Researcher: One glutamate stands out on this target: an acidic side chain on a strand with lysines close by. The target is the bacterial small ribosomal subunit protein uS17, possibly one domain of it, and the binder is a nanobody. Here are the two chains.
Target: MERGQRKVRIGTVVSNKMQKTIVVAVEDKFRHPLYGKIVKRTKKYKVHDENNICNVGDVVKIMETRPLSKEKRWRLVEVIKKAE
Starting nanobody: QVQLVETGGGLVQAGGSLRLSCAASGNIKGFYLTGWFRQAPGKQRELVAAIILQVFPNYADSVKGRFTISRDNTKGSVYLQMNSLKPEDTAVYYCAALDVNRNGDARYYWGRGTQVTVSS

Modelled complex:
Amino acid sequence: MERGQRKVRIGTVVSNKMQKTIVVAVEDKFRHPLYGKIVKRTKKYKVHDENNICNVGDVVKIMETRPLSKEKRWRLVEVIKKAE
Amino acid sequence: QVQLVETGGGLVQAGGSLRLSCAASGNIKGFYLTGWFRQAPGKQRELVAAIILQVFPNYADSVKGRFTISRDNTKGSVYLQMNSLKPEDTAVYYCAALDVNRNGDARYYWGRGTQVTVSS
């Protein structure tokens, strides 16, 4: 059972307007290929939330998955912290 | 522990403006989220405006174009400029700060809230 490793990220929900879809903001770090120093980037991912359980501000764990649509390649694993 | 204290709330006429400020007892500049939530009677608390990942402003659709969040360069304290206020903006406004460590442990800190009342 070798599908390659699935990426996991922690981020904050920034939108929950779409059915079964949240937008999650995530901080990525990478080493610059020329200069070698660590660079931070923010990215937003469309994430599948089957049961519409997330609210804006929640901290979530998300996992890379097979494409669910043209833009949706991540799914909700769990809500780590609700904004309440 | 971080304590947050809101100021600048009050009663204002529709179409008016208010500026909210949030004082923090510690440095919140590096926090994952700093910003403002609000809660009207009988409704769930909702995000109004926040700076996420120290750089990314996020606004509720209902306030876009009318509200502006800003942050000072020192401790990361936040301000909310509220223009063109409407009666539906009436709520208790809470300053919020979210700390997330490298293990994924997350903690929200909340102020006690400041009342904003917008009359017709």
That glutamate is Glu27. What meets it and its surroundings in the starting design?

Modeller: The nanobody's Leu53, in CDR2, lies against Glu27 along with Ala25, Val26 and Thr42 of the target. Nearby, Ile52 covers Thr12 and Val14, Phe56 covers Val14 and Lys44, and Asn58 hydrogen-bonds to the backbone of Val14. From CDR3, Leu98 and Ala106 sit on Val59, and Tyr108 reaches Lys82, Ala83 and the backbone of Gly57. In the framework, Asp61 forms a salt bridge with Lys17. Structures and outcomes alike are computed, with no lab measurement: a structure prediction model's score for the interface is what calls each effect.

Researcher: Take that design as the template. The first mutant carries L33F in CDR1, V55S and F56I in CDR2, and L98F in CDR3. What do the old residues touch, and what happens?

Modeller: Leu33 lightly meets Thr12 and Gly57, Val55 grazes Thr42, Phe56 covers Val14 and Lys44, and Leu98 sits on Val59. The mutant is predicted to diminish binding severely, so the template stays. No reliable placement emerges, so new contacts can't be read. Perhaps the larger Phe33 and Phe98 crowd the interface, but four mutations came together.

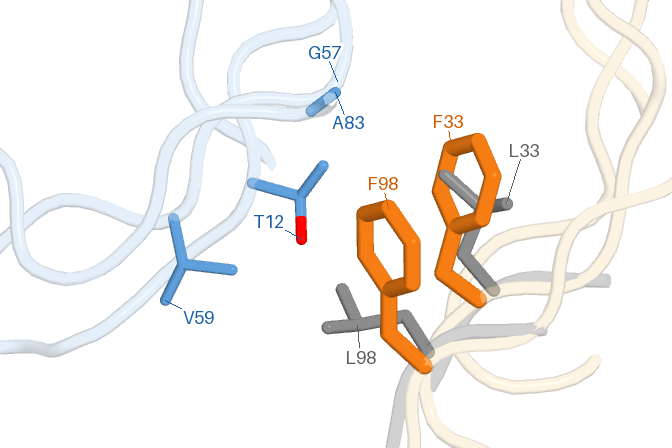
L33F and L98F laid onto the earlier pose, near Thr12, Gly57, Val59 and Ala83; old side chains are gray, new ones orange and the target's residues blue. The close-ups each come from a single predicted structure, whose polar contacts are dashed; the description keeps to bonds found in a majority of the models.

Researcher: Now Q54R in CDR2 with V100I in CDR3. Gln54 only grazes Glu27, and Val100 only grazes Val59.

Modeller: This mutant ranks level with the template, which is kept. Arg54 gains a salt bridge with Glu27 but also comes near Lys40, a like charge, and Ile100 now rests on Val59. Elsewhere, Ile52 loses Thr12 and Trp110 loses its hydrogen bond to the Glu84 backbone. Those losses may offset the gains.

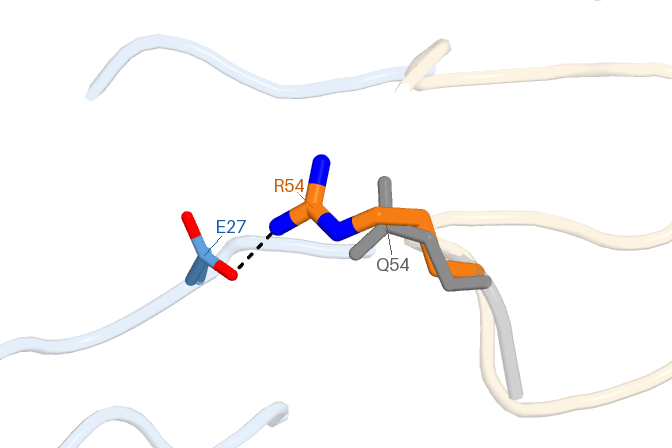
Q54R beside the target's Glu27.

Researcher: What about L53N in CDR2 and A106P in CDR3? Leu53 covers Ala25, Val26, Glu27 and Thr42, while Ala106 sits on Val59 and Lys81.

Modeller: Predicted binding falls a long way, and the template holds. The model finds no trustworthy pose. Asparagine is polar and would be a poor replacement for leucine's greasy contact, which may be part of the reason, though the proline could share the blame.

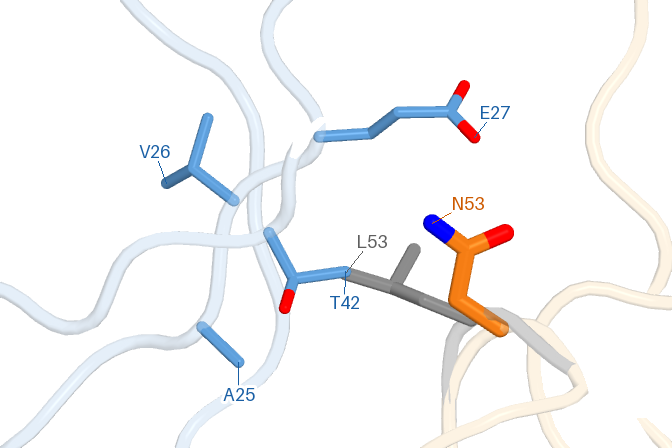
L53N laid onto the earlier pose, with Ala25, Val26, Glu27 and Thr42.

Researcher: The next mutant has Q54R, F56Y and N58A in CDR2, plus D99Y in CDR3. Asp99 has no steady contact; the other three touch the target as you described.

Modeller: It ranks higher and becomes the new template. Arg54 pairs with Glu27. Tyr56 covers Ala25, Thr42 and Lys44 and adds a hydrogen bond to Thr42. Ala58 gives up the bond to Val14's backbone, keeping only light contact with Val14 and Val56, and Tyr99 has no steady contact. A plausible reason is that tyrosine offers both a ring and a hydroxyl, but the four mutations can't be separated.

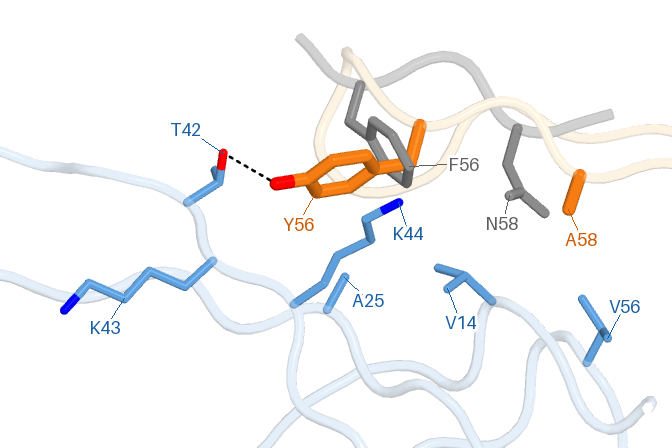
F56Y and N58A near Val14, Ala25, Thr42, Lys43, Lys44 and Val56.

Researcher: On that template, try Y32R and L33I, both in CDR1. Tyr32 lightly touches Thr12 and Glu27; Leu33 grazes Gly57.

Modeller: The pair is predicted to impair binding badly, and the template is unchanged. On charge alone, arginine could suit Glu27, yet no dependable pose appears. The contacts don't explain the drop.

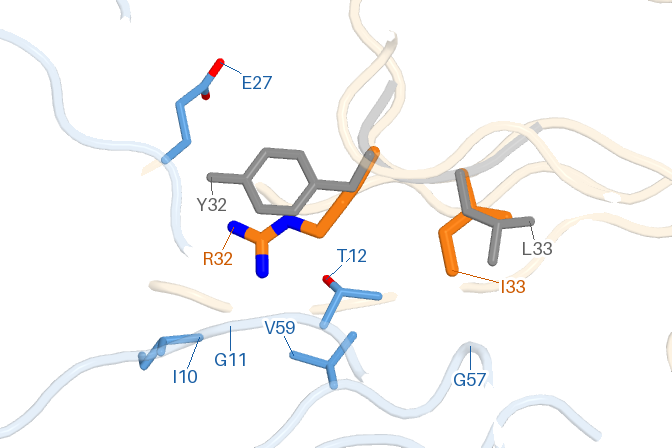
Y32R and L33I near Ile10, Gly11, Thr12, Glu27, Gly57 and Val59.

Researcher: And in CDR3, G104F with Y108M? Gly104 brushes Ile10 and Ile80, while Tyr108 bonds to Gly57's backbone and lies on Lys82 and Ala83.

Modeller: This mutant ranks far lower, so the template remains. Its pose is too uncertain to read. Methionine can't replace the hydrogen bond of tyrosine's hydroxyl, a likely contributor, though Phe104 also adds bulk where there was none.

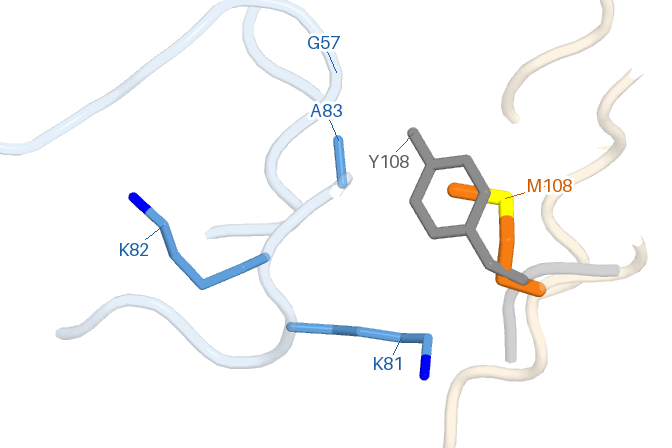
Y108M near Gly57, Lys81, Lys82 and Ala83.

Researcher: Consider I52V and V55Q in CDR2. Ile52 rests on Thr12 and Val14, and Val55 grazes Thr42.

Modeller: Predicted binding is diminished, plainly but less drastically than in the other setbacks, and the template stays. Val52 still reaches Thr12 and Val14, and Gln55 even gains a hydrogen bond to Thr42. Valine is smaller than isoleucine and may fill the contact less well; the contact list itself doesn't show why the mutant loses.

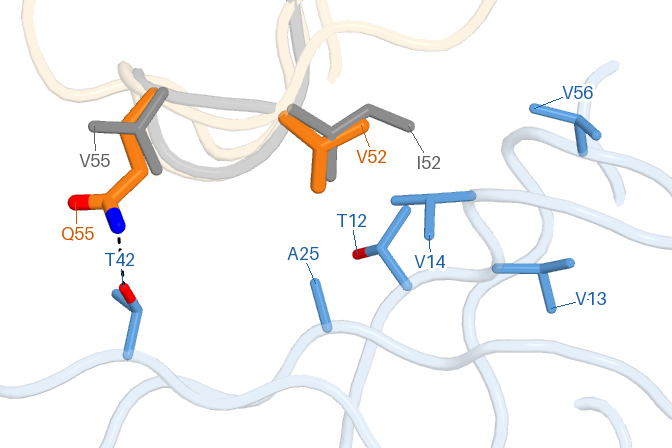
I52V and V55Q near Thr12, Val13, Val14, Ala25, Thr42 and Val56.

Researcher: Suppose Ile52 becomes leucine instead, I52L, alongside Y32H in CDR1.

Modeller: Ile52 starts on Thr12 and Val14, and Tyr32 only grazes Thr12 and Glu27. The mutant is predicted to impair binding strongly, leaving the template in place. His32 gains a hydrogen bond to Thr12, but Leu52 keeps only Val14, and Tyr56 loses its bond to Thr42. Leucine's different branching may fit less well here.

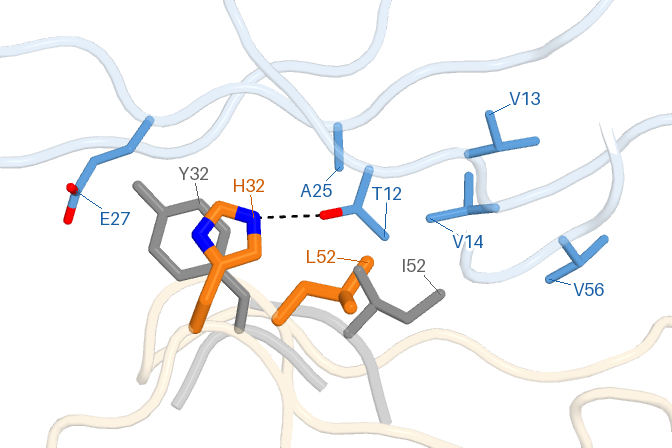
I52L and Y32H near Thr12, Val13, Val14, Ala25, Glu27 and Val56.

Researcher: I52L again, this time with G104Y in CDR3? Ile52 has the same two partners, and Gly104 brushes Ile10 and Ile80.

Modeller: The mutant ranks far below the template, which is retained. Nothing reliable can be said of the new contacts. Added bulk at 104 may be a problem, as may Leu52; the pair doesn't tell them apart.

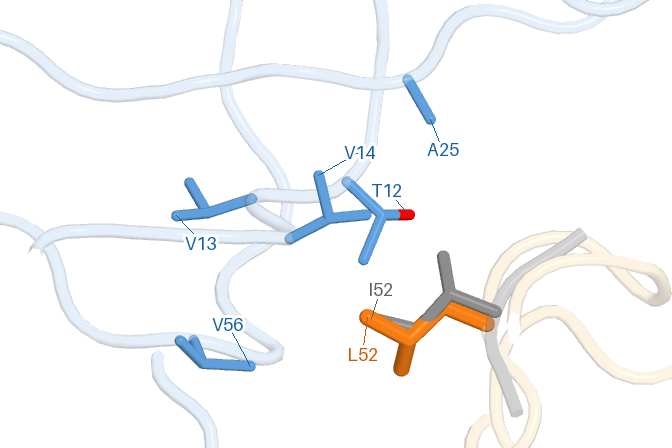
I52L near Thr12, Val13, Val14, Ala25 and Val56.

Researcher: Now a broader mutant: R54K, Y56H and A58V in CDR2, and G104S in CDR3.

Modeller: In the template, Arg54 pairs with Glu27, Tyr56 covers Ala25, Thr42 and Lys44 and bonds to Thr42, Ala58 lightly meets Val14 and Val56, and Gly104 brushes Ile10 and Ile80. Predicted binding drops sharply, so no mutation is carried forward. The pose is not trustworthy. Histidine's smaller ring may cover less than tyrosine's, but any of the four could matter.

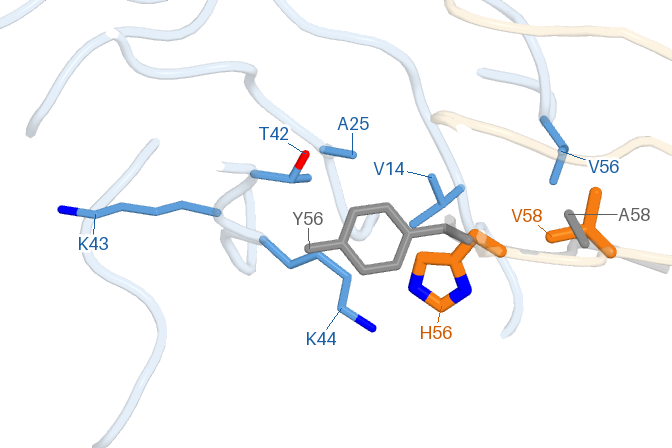
Y56H and A58V near Val14, Ala25, Thr42, Lys43, Lys44 and Val56.

Researcher: What of L33Y in CDR1 with Y108W in CDR3? Leu33 grazes Gly57; Tyr108 bonds to that glycine's backbone and lies on Lys82 and Ala83.

Modeller: It is predicted to diminish binding greatly, and the template stands. No confident arrangement is found. Tryptophan keeps the aromatic character but is larger than tyrosine, so size may count against it; Tyr33 is bulkier than leucine too.

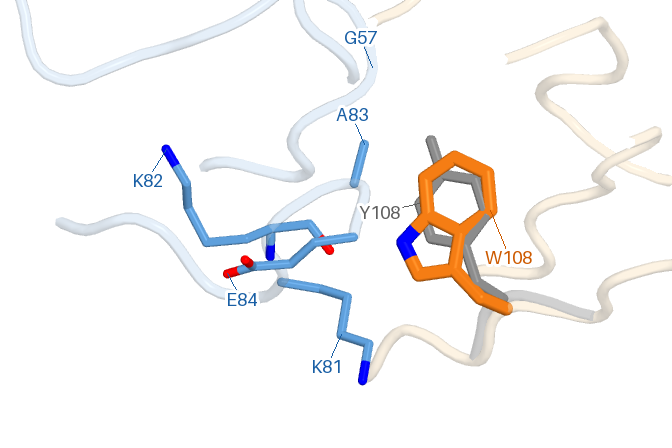
Y108W laid onto the earlier pose, near Gly57, Lys81, Lys82, Ala83 and Glu84.

Researcher: A106P returns, now paired with N103R, both in CDR3. Ala106 sits on Val59 and Lys81, and Asn103 has no steady contact.

Modeller: This mutant is predicted to boost binding and becomes the template. Pro106 covers Val59 and Lys81 and adds Ile80, while Arg103 still touches nothing steadily. Proline's larger nonpolar surface may help, though Arg103's share is unknown.

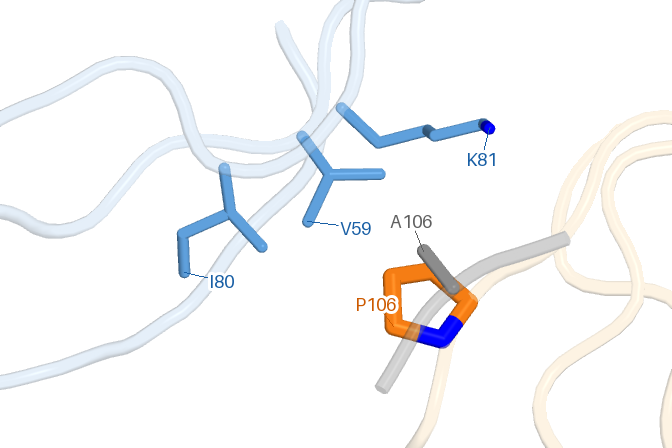
A106P near Val59, Ile80 and Lys81.

Researcher: Next, Y32L and L33T in CDR1, Y59N in CDR2 and R107W in CDR3. Tyr32 now hydrogen-bonds to Glu27; Leu33 grazes Thr12 and Gly57, Tyr59 grazes Lys17, and Arg107 grazes Lys81.

Modeller: The mutant ranks much lower, and the template is kept. Leu32 merely brushes Glu27, Thr33 keeps only a light touch on Thr12, Asn59 still grazes Lys17, and Trp107 has no steady contact. Leucine can't make the lost hydrogen bond, one possible factor among four mutations.

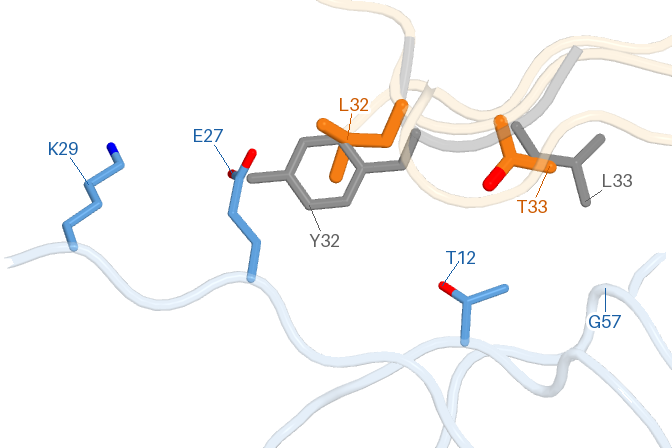
Y32L and L33T near Thr12, Glu27, Lys29 and Gly57.

Researcher: How about a conservative swap, L53I in CDR2, with R107D in CDR3? Leu53 still covers Ala25, Val26, Glu27 and Thr42, and Arg107 grazes Lys81.

Modeller: Predicted binding is heavily impaired, and the template holds. No sound pose emerges. Isoleucine is as greasy as leucine but branches differently, so shape may matter here. Aspartate should suit a lysine on charge alone, so charge doesn't explain the result.

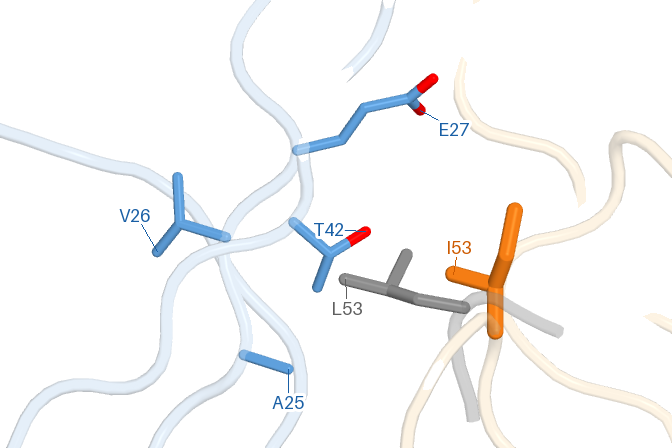
L53I near Ala25, Val26, Glu27 and Thr42.

Researcher: And the charged pair L53E and V55R, both in CDR2? Leu53 has those same four partners, and Val55 grazes Thr42.

Modeller: The mutant ranks far lower than the template, which doesn't change. The new positions are unreliable. Glutamate would put a like charge near Glu27 and remove a greasy side chain, a reasonable suspect, with Arg55 not excluded.

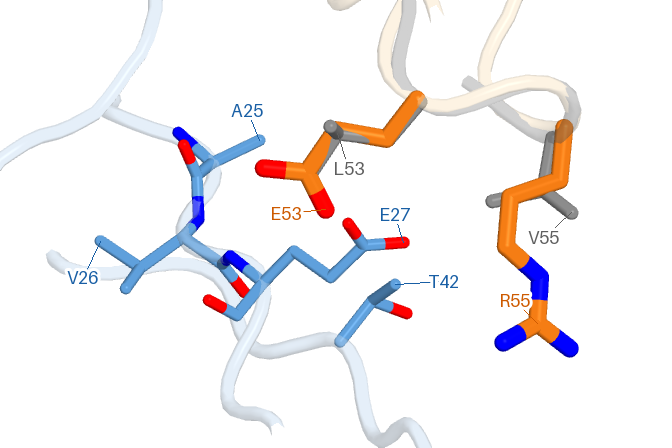
L53E and V55R laid onto the earlier pose, near Ala25, Val26, Glu27 and Thr42.

Researcher: L53N comes back with K29D and G30I in CDR1 and R102D in CDR3. Apart from Leu53, none of the old residues has a steady contact.

Modeller: The mutant is predicted to diminish binding severely, and the template remains. Again there is no dependable pose. Losing leucine's nonpolar contact may contribute, but two charge reversals and Ile30 came with it.

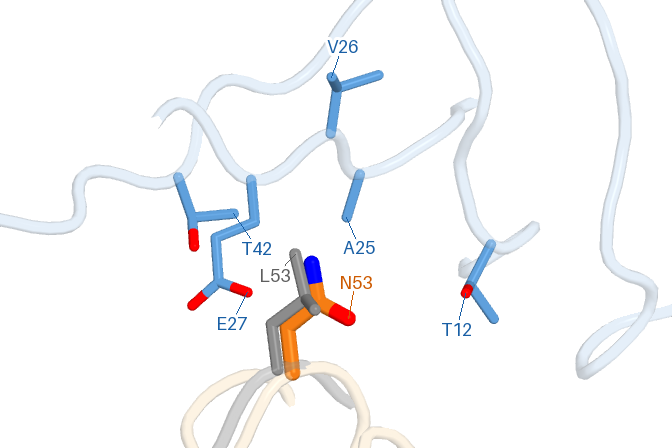
L53N near Thr12, Ala25, Val26, Glu27 and Thr42.

Researcher: Now Y32S in CDR1 and P57T in CDR2. Tyr32 hydrogen-bonds to Glu27, while Pro57 has no steady contact.

Modeller: This one ranks higher and is the new template. Ser32 only grazes Thr12, and Thr57 touches nothing steadily. A hydrogen bond is gone, yet the prediction improves; the contacts don't say why.

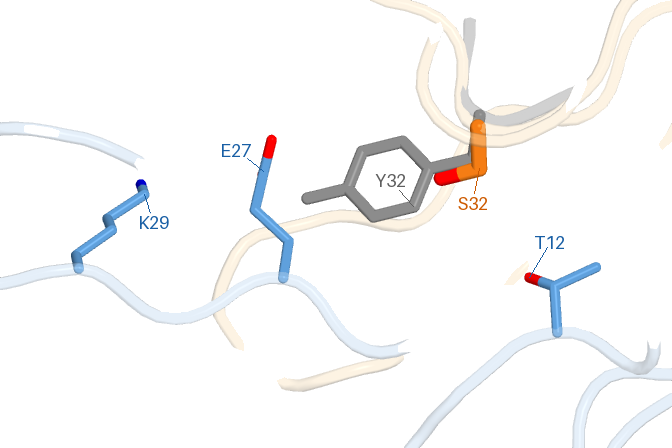
Y32S near Thr12, Glu27 and Lys29.

Researcher: Finally for CDR1 and CDR3, G30I with V100I? Neither old residue has a steady contact.

Modeller: Predicted binding is essentially unchanged, so the template stays. Ile30 touches nothing steadily. Ile100 rests on Val59, but that extra nonpolar contact brings no clear gain.

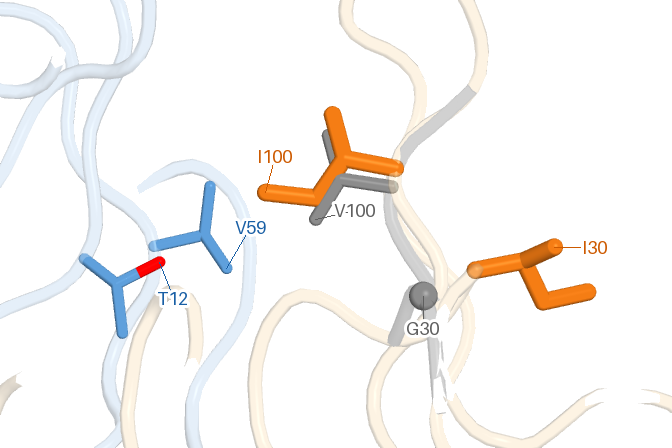
V100I and G30I near Thr12 and Val59.

Researcher: Which design stands as the overall best?

Modeller: The template from Y32S and P57T, which also carries Q54R, F56Y, N58A, D99Y, N103R and A106P. It ranks far above the starting design, with a confident predicted interface.
Best design: QVQLVETGGGLVQAGGSLRLSCAASGNIKGFSLTGWFRQAPGKQRELVAAIILRVYTAYADSVKGRFTISRDNTKGSVYLQMNSLKPEDTAVYYCAALYVNRRGDPRYYWGRGTQVTVSS

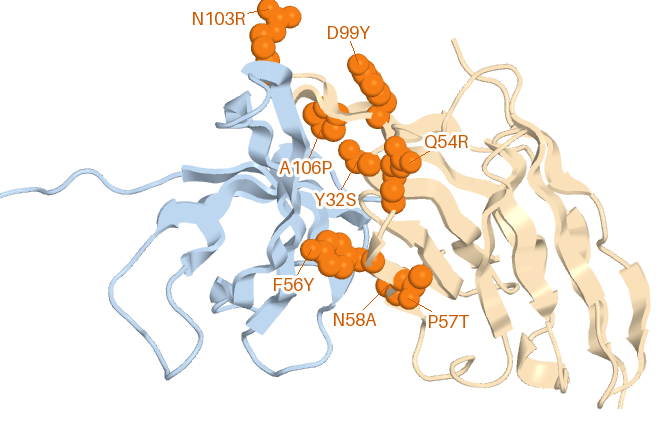
The whole final complex, target pale blue and binder pale orange, with the side chains that differ from the start as orange spheres.

Researcher: So what does this target want from a binder?

Modeller: The predictions favor a nonpolar core. Leu53 covers Ala25, Val26, Glu27 and Thr42, and every mutant replacing it, with asparagine, isoleucine or glutamate, falls far behind. Ile52 suits Thr12 and Val14; valine and leucine both appear only in losing mutants. Around Val59, Leu98 stays, and Pro106 belongs to a winning pair, although it also appears in a losing one beside L53N.

Researcher: Where do polar groups help?

Modeller: At the edges of that core. Tyr56 combines ring contact with a hydrogen bond to Thr42, and Tyr108 combines contact on Ala83 with a bond to Gly57's backbone. Asp61 keeps its salt bridge with Lys17, though no mutant tests it. Arg54 can pair with Glu27, but that pairing is not among the final design's main contacts, so its value is unsettled.

Researcher: And what should be avoided?

Modeller: Polar or charged side chains at 53, and changes to Leu33, Gly104 or Tyr108, which occur only in mutants that rank far lower. Position 32 is less clear: serine sits in a winning pair, while arginine, histidine and leucine sit in losing groups. Every mutant here combines at least two mutations, so these are leanings about positions, not isolated effects.